# Shaping a nanobody against a bacterial glycine cleavage system H protein

The nanobody studied here covers a patch of a bacterial glycine cleavage system H protein where loops, strands and a late helical stretch meet. The surface mixes hydrophobic side chains and exposed backbone groups with an arginine and several acidic residues. All structures and binding effects described below come from computation, not measurement, and may be mistaken.

Target sequence: MSNPNLKFARTHEWVLSEGETAKVGISDFAVKELTDLVFMQLPGVGSEMKVGEVFGEVESVKAVSDLYGPVSGTVAAVNSELPGNLQWLSDDPFGKGWIAEIKLADRKELEALMSQDEYVKFCESQAH

Starting nanobody: QVQLVEYGGGSVQAGGYLRLSCVASGSTSGIFYRGWYRQAPGKERELVASIDGRRNTNYADSVKGRFTISRDNAKNTVYLQMNSLKPEDTAVYYCAAETVYKDAPTYWGQGTQVTVSS

Modelled complex:
Amino acid sequence: MSNPNLKFARTHEWVLSEGETAKVGISDFAVKELTDLVFMQLPGVGSEMKVGEVFGEVESVKAVSDLYGPVSGTVAAVNSELPGNLQWLSDDPFGKGWIAEIKLADRKELEALMSQDEYVKFCESQAH
Amino acid sequence: QVQLVEYGGGSVQAGGYLRLSCVASGSTSGIFYRGWYRQAPGKERELVASIDGRRNTNYADSVKGRFTISRDNAKNTVYLQMNSLKPEDTAVYYCAAETVYKDAPTYWGQGTQVTVSS
């Protein structure tokens, strides 16, 4: 059952919006591709997220990956427990796996992101 | 809609250098990836160099140590510094960009010719 407020960037970040705010995380598809996660750098509270620009990073035993802003806004809160509980990114990616909560700068940016159904099809097209 | 325009192509002798630039205009928010590709006559287009994020640069093996990609975000411009040019670097060079958005194809410039003579 798809949530109309849940959107995805082509870079695998998700956005779950509610009014003027949104939570941001990474998809379970991206987590599966990275394998064993060992480190995450969260953004700073009060910092600016800009669409397409790096806001954080995640590290697996295999690689370091940048996290790209899926939308623009001011970081209002971060999931400070997440770096100590990286299994949440796999176990509860759209719940406990949230990375940052932002105050949205431009809600129209959400319209340019993929719905969950579109994202599933996108991921299937990326499989080799 | 993103428009990309390449500058800096031309003819040089082997061992020479050129600097290409690619200016992005239009709806440039959301661009996360910039790249340089090239296509020689009778060959497929190939990646030369790319830059994404803060530290993720990639180079084709044939250009490593000779070419450097860099960017100036204030000018929406990426550069390709090409040193120690060889005749096999002769090609049309294209810049490319990708965005985070669902309906964003890879955007391409029209290309600029680089010719390296012996």
């Amino acid at each position: 059952m798809s949530n109309p407020n849940l959107k995805f960037a082509r870079t695998h970040e998700w956005v779950l919006s509610e009014g003027e705010t949104a939570k941001v995380g990474i998809s379970d598809f991206a987590v599966k591709e990275l394998t064993d996660l060992v480190f995450m750098q969260l953004p700073g509270v009060g910092s600016e997220m800009k669409v397409g620009e790096v806001f954080g990073e995640v590290e697996s035993v295999k690689a370091v990956s940048d996290l790209y802003g899926p939308v623009s806004g001011t970081v209002a809160a971060v999931n400070s427990e997440l770096p100590g509980n990286l299994q949440w990114l796999s176990d509860d990616p759209f719940g406990k796996g949230w990375i940052a909560e932002i105050k949205l700068a431009d809600r129209k940016e959400l319209e340019a992101l993929m719905s969950q159904d579109e994202y599933v099809k996108f991921c299937e097209s990326q499989a080799h | 809609q993103v428009q990309l325009v390449e500058y800096g192509g031309g003819s040089v002798q082997a061992g020479g250098y050129l600097r290409l630039s690619c200016v992005a205009s239009g709806s440039t928010s959301g661009i996360f990836y910039r790249g340089w590709y090239r296509q020689a006559p009778g060959k497929e287009r190939e990646l030369v160099a790319s830059i994404d994020g803060r530290r993720n640069t990639n180079y084709a093996d044939s250009v490593k140590g000779r070419f450097t990609i860099s960017r100036d975000n204030a000018k929406n411009t990426v550069y390709l510094q090409m040193n120690s040019l060889k005749p096999e670097d002769t090609a049309v060079y294209y810049c490319a960009a990708e965005t985070v958005y669902k309906d964003a194809p890879t955007y391409w410039g029209q290309g600029t010719q680089v010719t390296v003579s012996s």

Residues are numbered sequentially along each chain, without an antibody numbering scheme. In the starting model, binder F32 in CDR1 rests on target T11, G52 and Y68. In CDR2, binder G53 hydrogen-bonds to target Y68, and binder R55 forms salt bridges with target E57 and D66. CDR3 meets the target's R10, V51, A112 to M114 and E118.

Each trial changes the template, meaning the best design so far, and is compared with it. Every change is in the binder.

## F32W

F32W in CDR1 gives a predicted loss. The phenylalanine sits against target T11, G52 and Y68, whereas the tryptophan variant cannot be placed reliably on the target. Both side chains are aromatic, so the larger indole may simply exceed the space available.

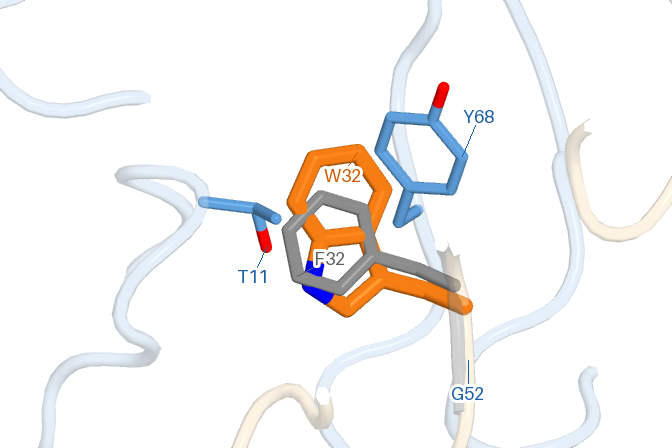
F32W beside target T11, G52 and Y68, with the old side chain in gray, the new one in orange and target residues in blue. Here and below, any dashes link polar atoms that lie close in one sampled model; a bond that most other predictions lack is treated as absent in the text.

## S29L/G30L

With S29L/G30L, computed binding goes down sharply. Both CDR1 residues originally graze target V51, and binder G30 also lies near target G52. The leucines might be expected to suit a valine neighbour, yet no dependable binding arrangement emerges. Crowding is plausible, though it cannot be assigned to either change.

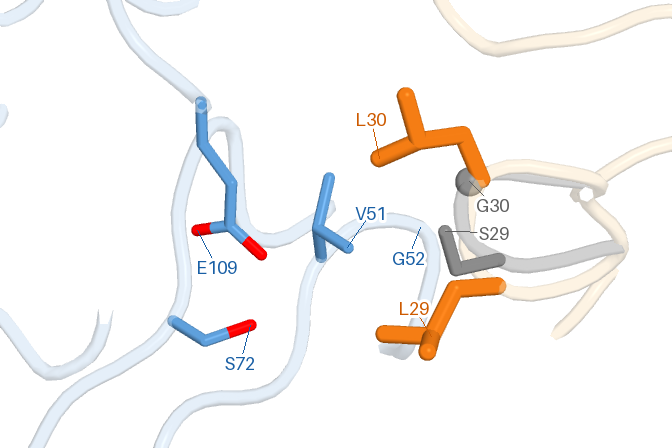
S29L/G30L laid onto the earlier pose, with target V51, G52, S72 and E109.

## G53S

G53S in CDR2 is predicted to destabilize the complex. The glycine's backbone hydrogen bond to target Y68 gives way to serine contacts with target E53 and the backbone of target V54. Nearby charges also rearrange: binder R54 gains salt bridges to target E57 and D66, binder R55 loses its bridge to E57, and binder D52 approaches the like-charged D66. The new bonds apparently fail to repay the disturbance.

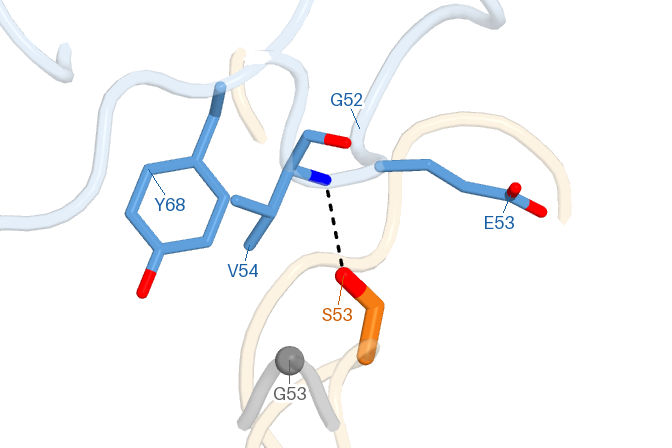
G53S with the old binder laid onto the new pose, near target G52, E53, V54 and Y68.

## Y101S

Y101S in CDR3 brings a large predicted loss. The tyrosine lies against target V51 and A112, and with serine the model finds no convincing complex. Serine keeps a hydroxyl but discards the ring, which suggests that these small hydrophobic residues need a broad surface to cover them.

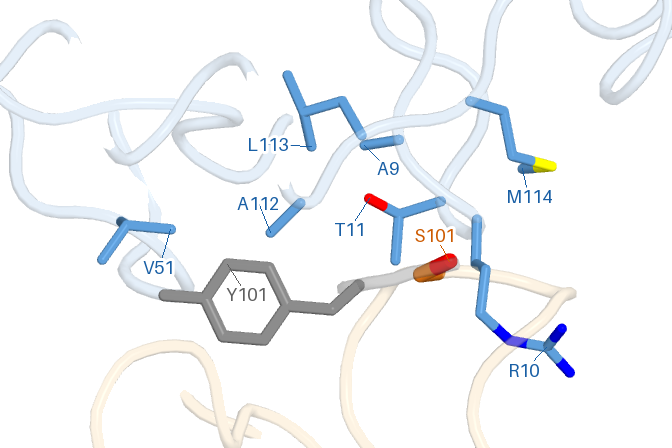
Y101S laid onto the earlier pose, among target residues including R10, V51 and A112.

## G30D/N56R

Computed binding falls steeply with G30D/N56R. In the template, binder G30 brushes target V51 and G52, while N56 in CDR2 lightly meets target D66 and Y68. The variant's placement is uncertain, so there is no evidence that the arginine pairs with D66. The aspartate could also be costly beside a nonpolar valine, but the two effects are not separated.

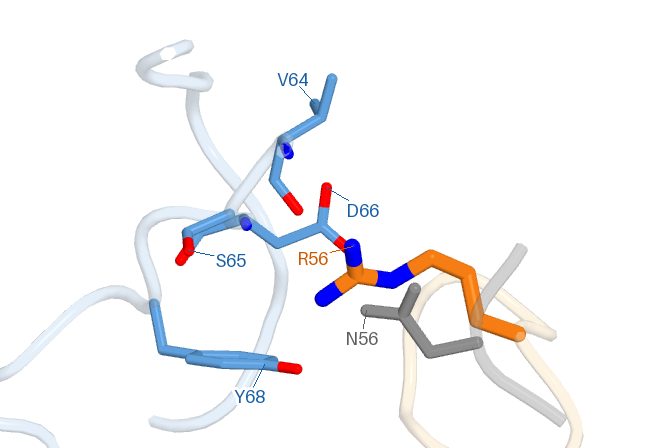
N56R laid onto the earlier pose, beside target V64, S65, D66 and Y68.

## Y101H/A104P

Y101H/A104P is predicted to destabilize the complex strongly. These CDR3 changes replace the tyrosine covering target V51 and A112 and an alanine at the edge of target R10, leaving no well-defined pose. Histidine is smaller and more polar than tyrosine, consistent with the packing explanation for Y101S, but proline may independently restrict the loop.

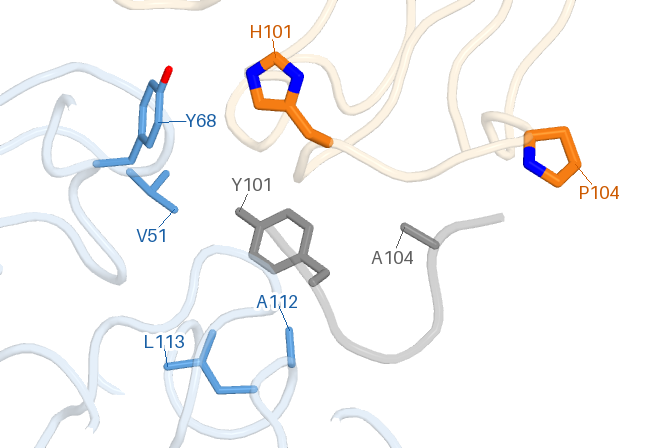
Y101H/A104P laid onto the earlier pose, with target V51, Y68, A112 and L113.

## F32Y/G53T

The outcome of F32Y/G53T is a predicted loss. Binder Y32 keeps the phenylalanine's contacts with target T11, G52 and Y68. Binder T53 exchanges the glycine's bond to Y68 for a hydrogen bond to the target G52 backbone and packing against target E53. As with G53S, binder D52 nears target D66 and binder R55 loses target E57. The resemblance points toward position 53, without clearing the tyrosine.

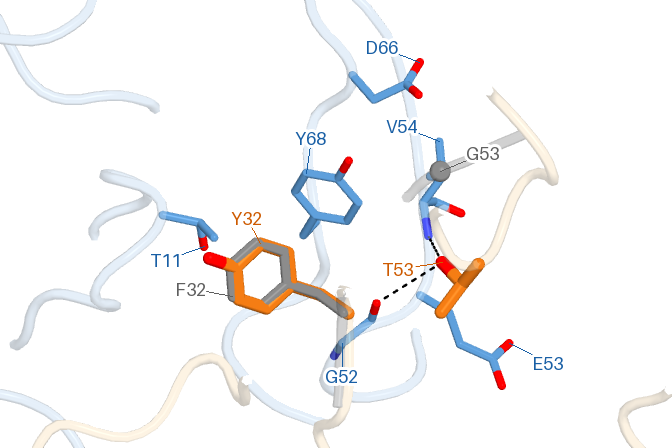
F32Y/G53T with target T11, G52, E53, V54, D66 and Y68.

## R54K

R54K in CDR2 leaves computed binding essentially unchanged. The arginine only skims target V54 and D66, whereas the lysine packs against the valine and hydrogen-bonds to the aspartate through its backbone. Either long, positive side chain seems acceptable near this acidic region, and the template retains arginine.

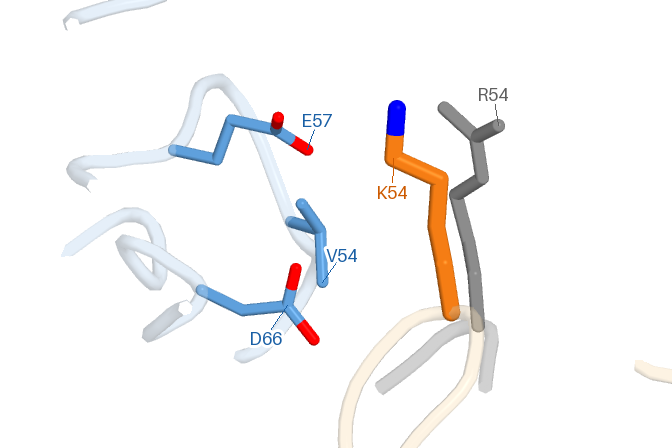
R54K next to target V54, E57 and D66.

## G30A/V100T

G30A/V100T produces a large predicted loss. Binder G30 lies close to target V51 and G52, and V100 in CDR3 makes a backbone-to-backbone hydrogen bond with target R10. The variant has no trustworthy pose, although both changes are chemically modest. Alanine restricts the backbone more than glycine, and threonine makes a nonpolar branch polar, so either could be responsible.

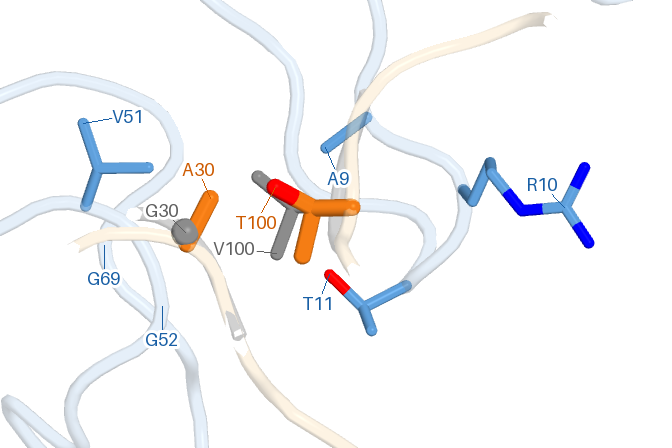
G30A/V100T among target A9, R10, T11, V51, G52 and G69.

## D52E

D52E in CDR2 gives a predicted gain. The aspartate hardly reaches target Y68, but the glutamate both hydrogen-bonds to it and packs against it. Since the charge is the same, the benefit probably comes from the extra methylene, which extends the carboxylate's reach and adds surface against the ring. This variant becomes the template.

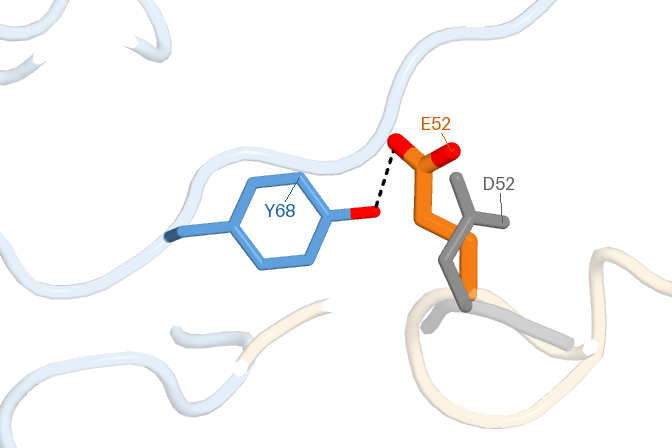
D52E beside target Y68.

## R54A/T99Y

With R54A/T99Y, computed binding drops substantially. Binder R54 has only slight contact with target V54 and D66, as does T99 in CDR3 with target R10, and the variant cannot be positioned with confidence. Such marginal contacts do not explain the result. Removing a positive charge near target acids and adding a bulky ring are both possible causes.

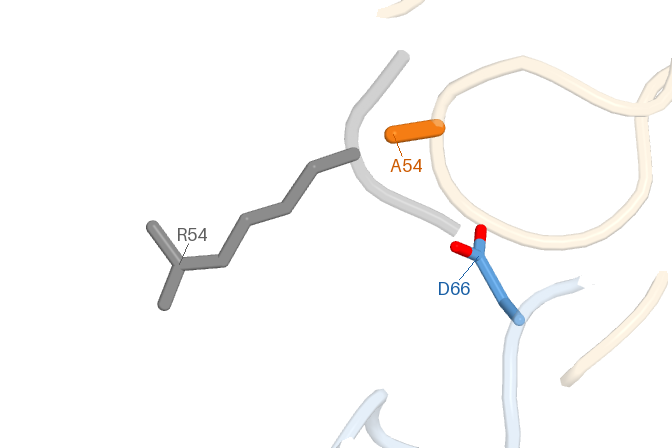
R54A beside target D66.

## G53R

G53R is predicted to destabilize the complex severely. In this template the glycine sits loosely beside target V54, D66 and Y68, and arginine yields no settled pose. A positive charge might seem suited to D66, but the result, like that of G53S, suggests that this position accommodates a side chain poorly.

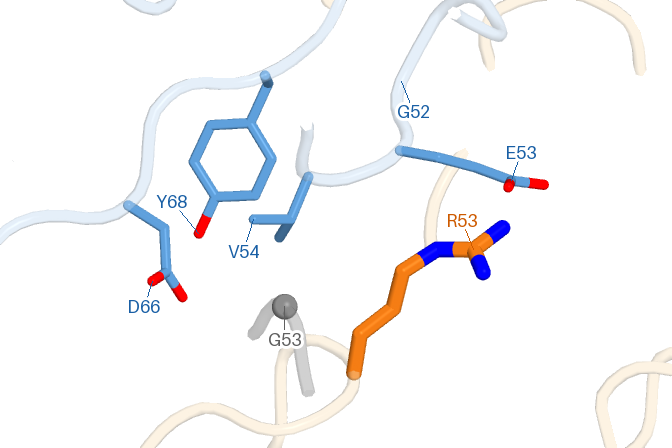
G53R laid onto the earlier pose, near target G52, E53, V54, D66 and Y68.

## V100P/Y101S

A large predicted loss follows V100P/Y101S. The original residues supply the backbone bond to target R10 and the packing on target V51 and A112, and without them the binding geometry is unresolved. Proline lacks an amide hydrogen and could disrupt backbone pairing. However, Y101S alone already causes a large predicted loss, so the proline's share is unknown.

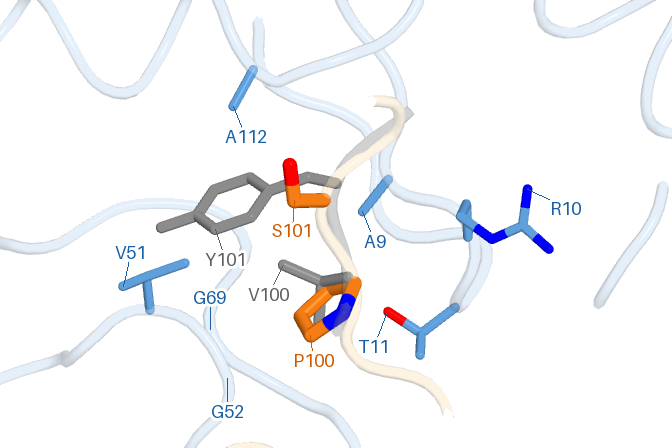
V100P/Y101S among target residues including R10, V51 and A112.

## A104G/P105T

Computed binding goes up with A104G/P105T in CDR3. Binder position 104 only grazes target R10 before and after, and position 105 has no lasting target contact in either design. The new interaction lies in CDR2, where the backbone of binder R54 hydrogen-bonds to target D66. A more flexible CDR3 may let the whole binder seat better, although neither change can be credited alone. Both join D52E in the template.

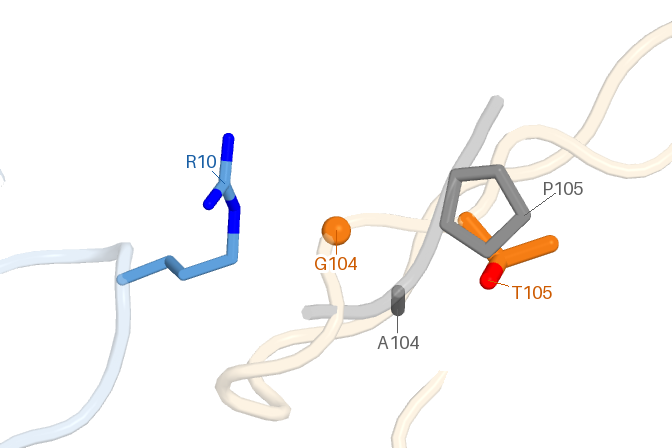
A104G/P105T near target R10.

## G30M/F32Y

G30M/F32Y causes a large predicted loss. In the current template, binder G30 makes a backbone-to-backbone hydrogen bond with target V51, and binder F32 rests on target T11 and Y68. No reliable pose is found for the variant. Because tyrosine preserves the ring contacts in F32Y/G53T, methionine is the likelier culprit, though this remains an inference.

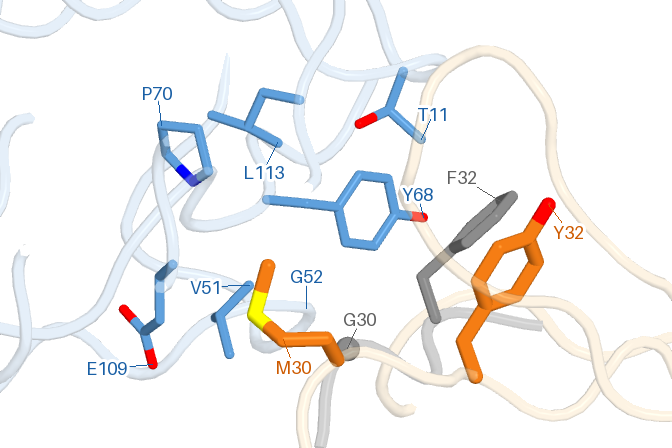
G30M/F32Y laid onto the earlier pose, with target residues including T11, V51, G52 and Y68.

## G53F/G104Q

Under G53F/G104Q, computed binding goes down markedly. The nanobody shifts, and binder position 53 trades its backbone bond to target Y68 for packing on target A30. Binder R54 and N56 both lose their hydrogen bonds to target D66. Binder Q104, like the glycine before it, makes only glancing contact with target R10.

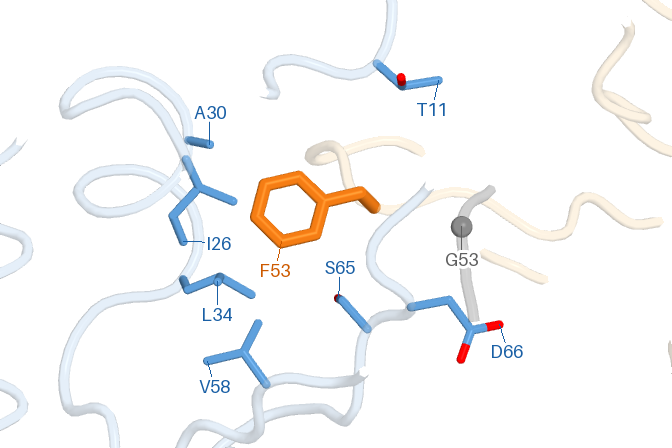
G53F with the old binder laid onto the new pose, near target residues including A30, L34, S65 and D66.

## G53F

G53F alone gives a predicted loss, smaller than when paired with G104Q. The pose again shifts: in place of the glycine's bond to target Y68, the phenylalanine packs on target H12, A30, L34 and S65 and bonds to S65 through its backbone. Binder R54 moves from target V54 to H12, and binder R71 gains a salt bridge to target D66 and a hydrogen bond to Y68. Binder R54 and N56 again lose their bonds to D66.

The new contacts apparently do not make up for those displaced. The comparison also suggests that glutamine at binder position 104 carries its own cost, at least alongside F53.

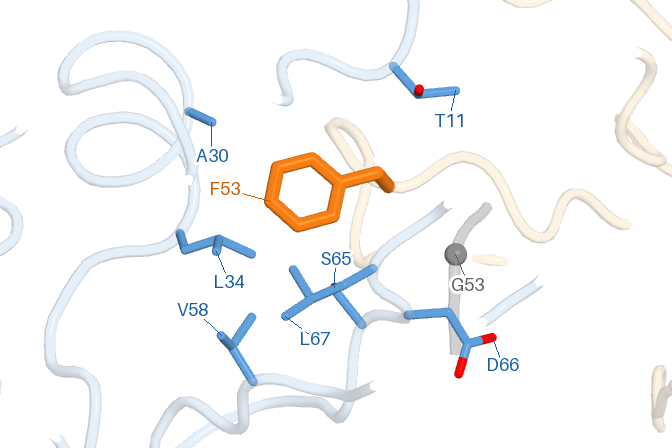
G53F with the old binder laid onto the new pose, among target residues including T11, A30, L34, S65 and D66.

## The resulting design

The best design carries D52E/A104G/P105T. It shows a large predicted gain over the starting nanobody, and its interface is modelled with moderate confidence.

Final nanobody: QVQLVEYGGGSVQAGGYLRLSCVASGSTSGIFYRGWYRQAPGKERELVASIEGRRNTNYADSVKGRFTISRDNAKNTVYLQMNSLKPEDTAVYYCAAETVYKDGTTYWGQGTQVTVSS

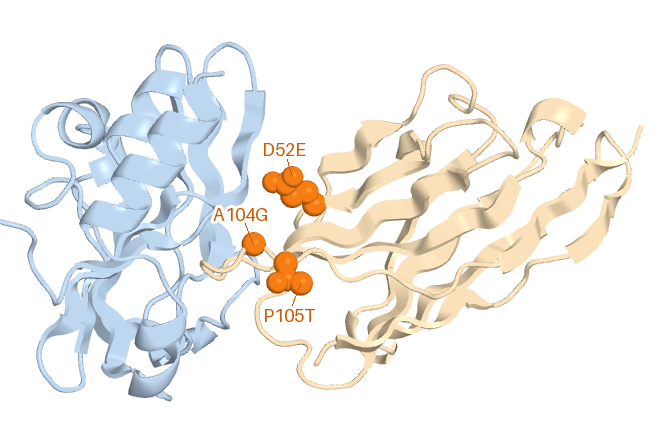
The whole final complex, with the target in pale blue, the binder in pale orange and the side chains changed by D52E/A104G/P105T as orange spheres.

## What the predictions favor on this surface

Around target Y68, the predictions favor phenylalanine at binder position 32, which also covers target T11, and glutamate at 52, long enough to bond to the tyrosine and pack against it. Binder position 53 is best left as glycine, with its backbone bonded to Y68. Beside it, a long basic residue at 54 packs on target V54, while its backbone and binder N56 bond to target D66.

Around target V51, they favor glycine at binder position 30 for backbone pairing and tyrosine at 101 to cover V51 and A112. Every variant replacing G30 brings a large predicted loss, though always with a second change. Binder V100 pairs with the backbone of target R10. Binder K102 pairs with that of A112, packs along A112 to M114 and forms a salt bridge with target E118, but its importance is untested. Glycine and threonine are favored together at binder positions 104 and 105, probably for their effect on the loop.

The changes to avoid are a side chain at binder position 53, tryptophan at 32, a small polar residue at 101 and, more tentatively, any replacement of G30. Overall, the predictions favor preserving the close backbone fit and extending a side chain only where a partner lies just beyond its reach.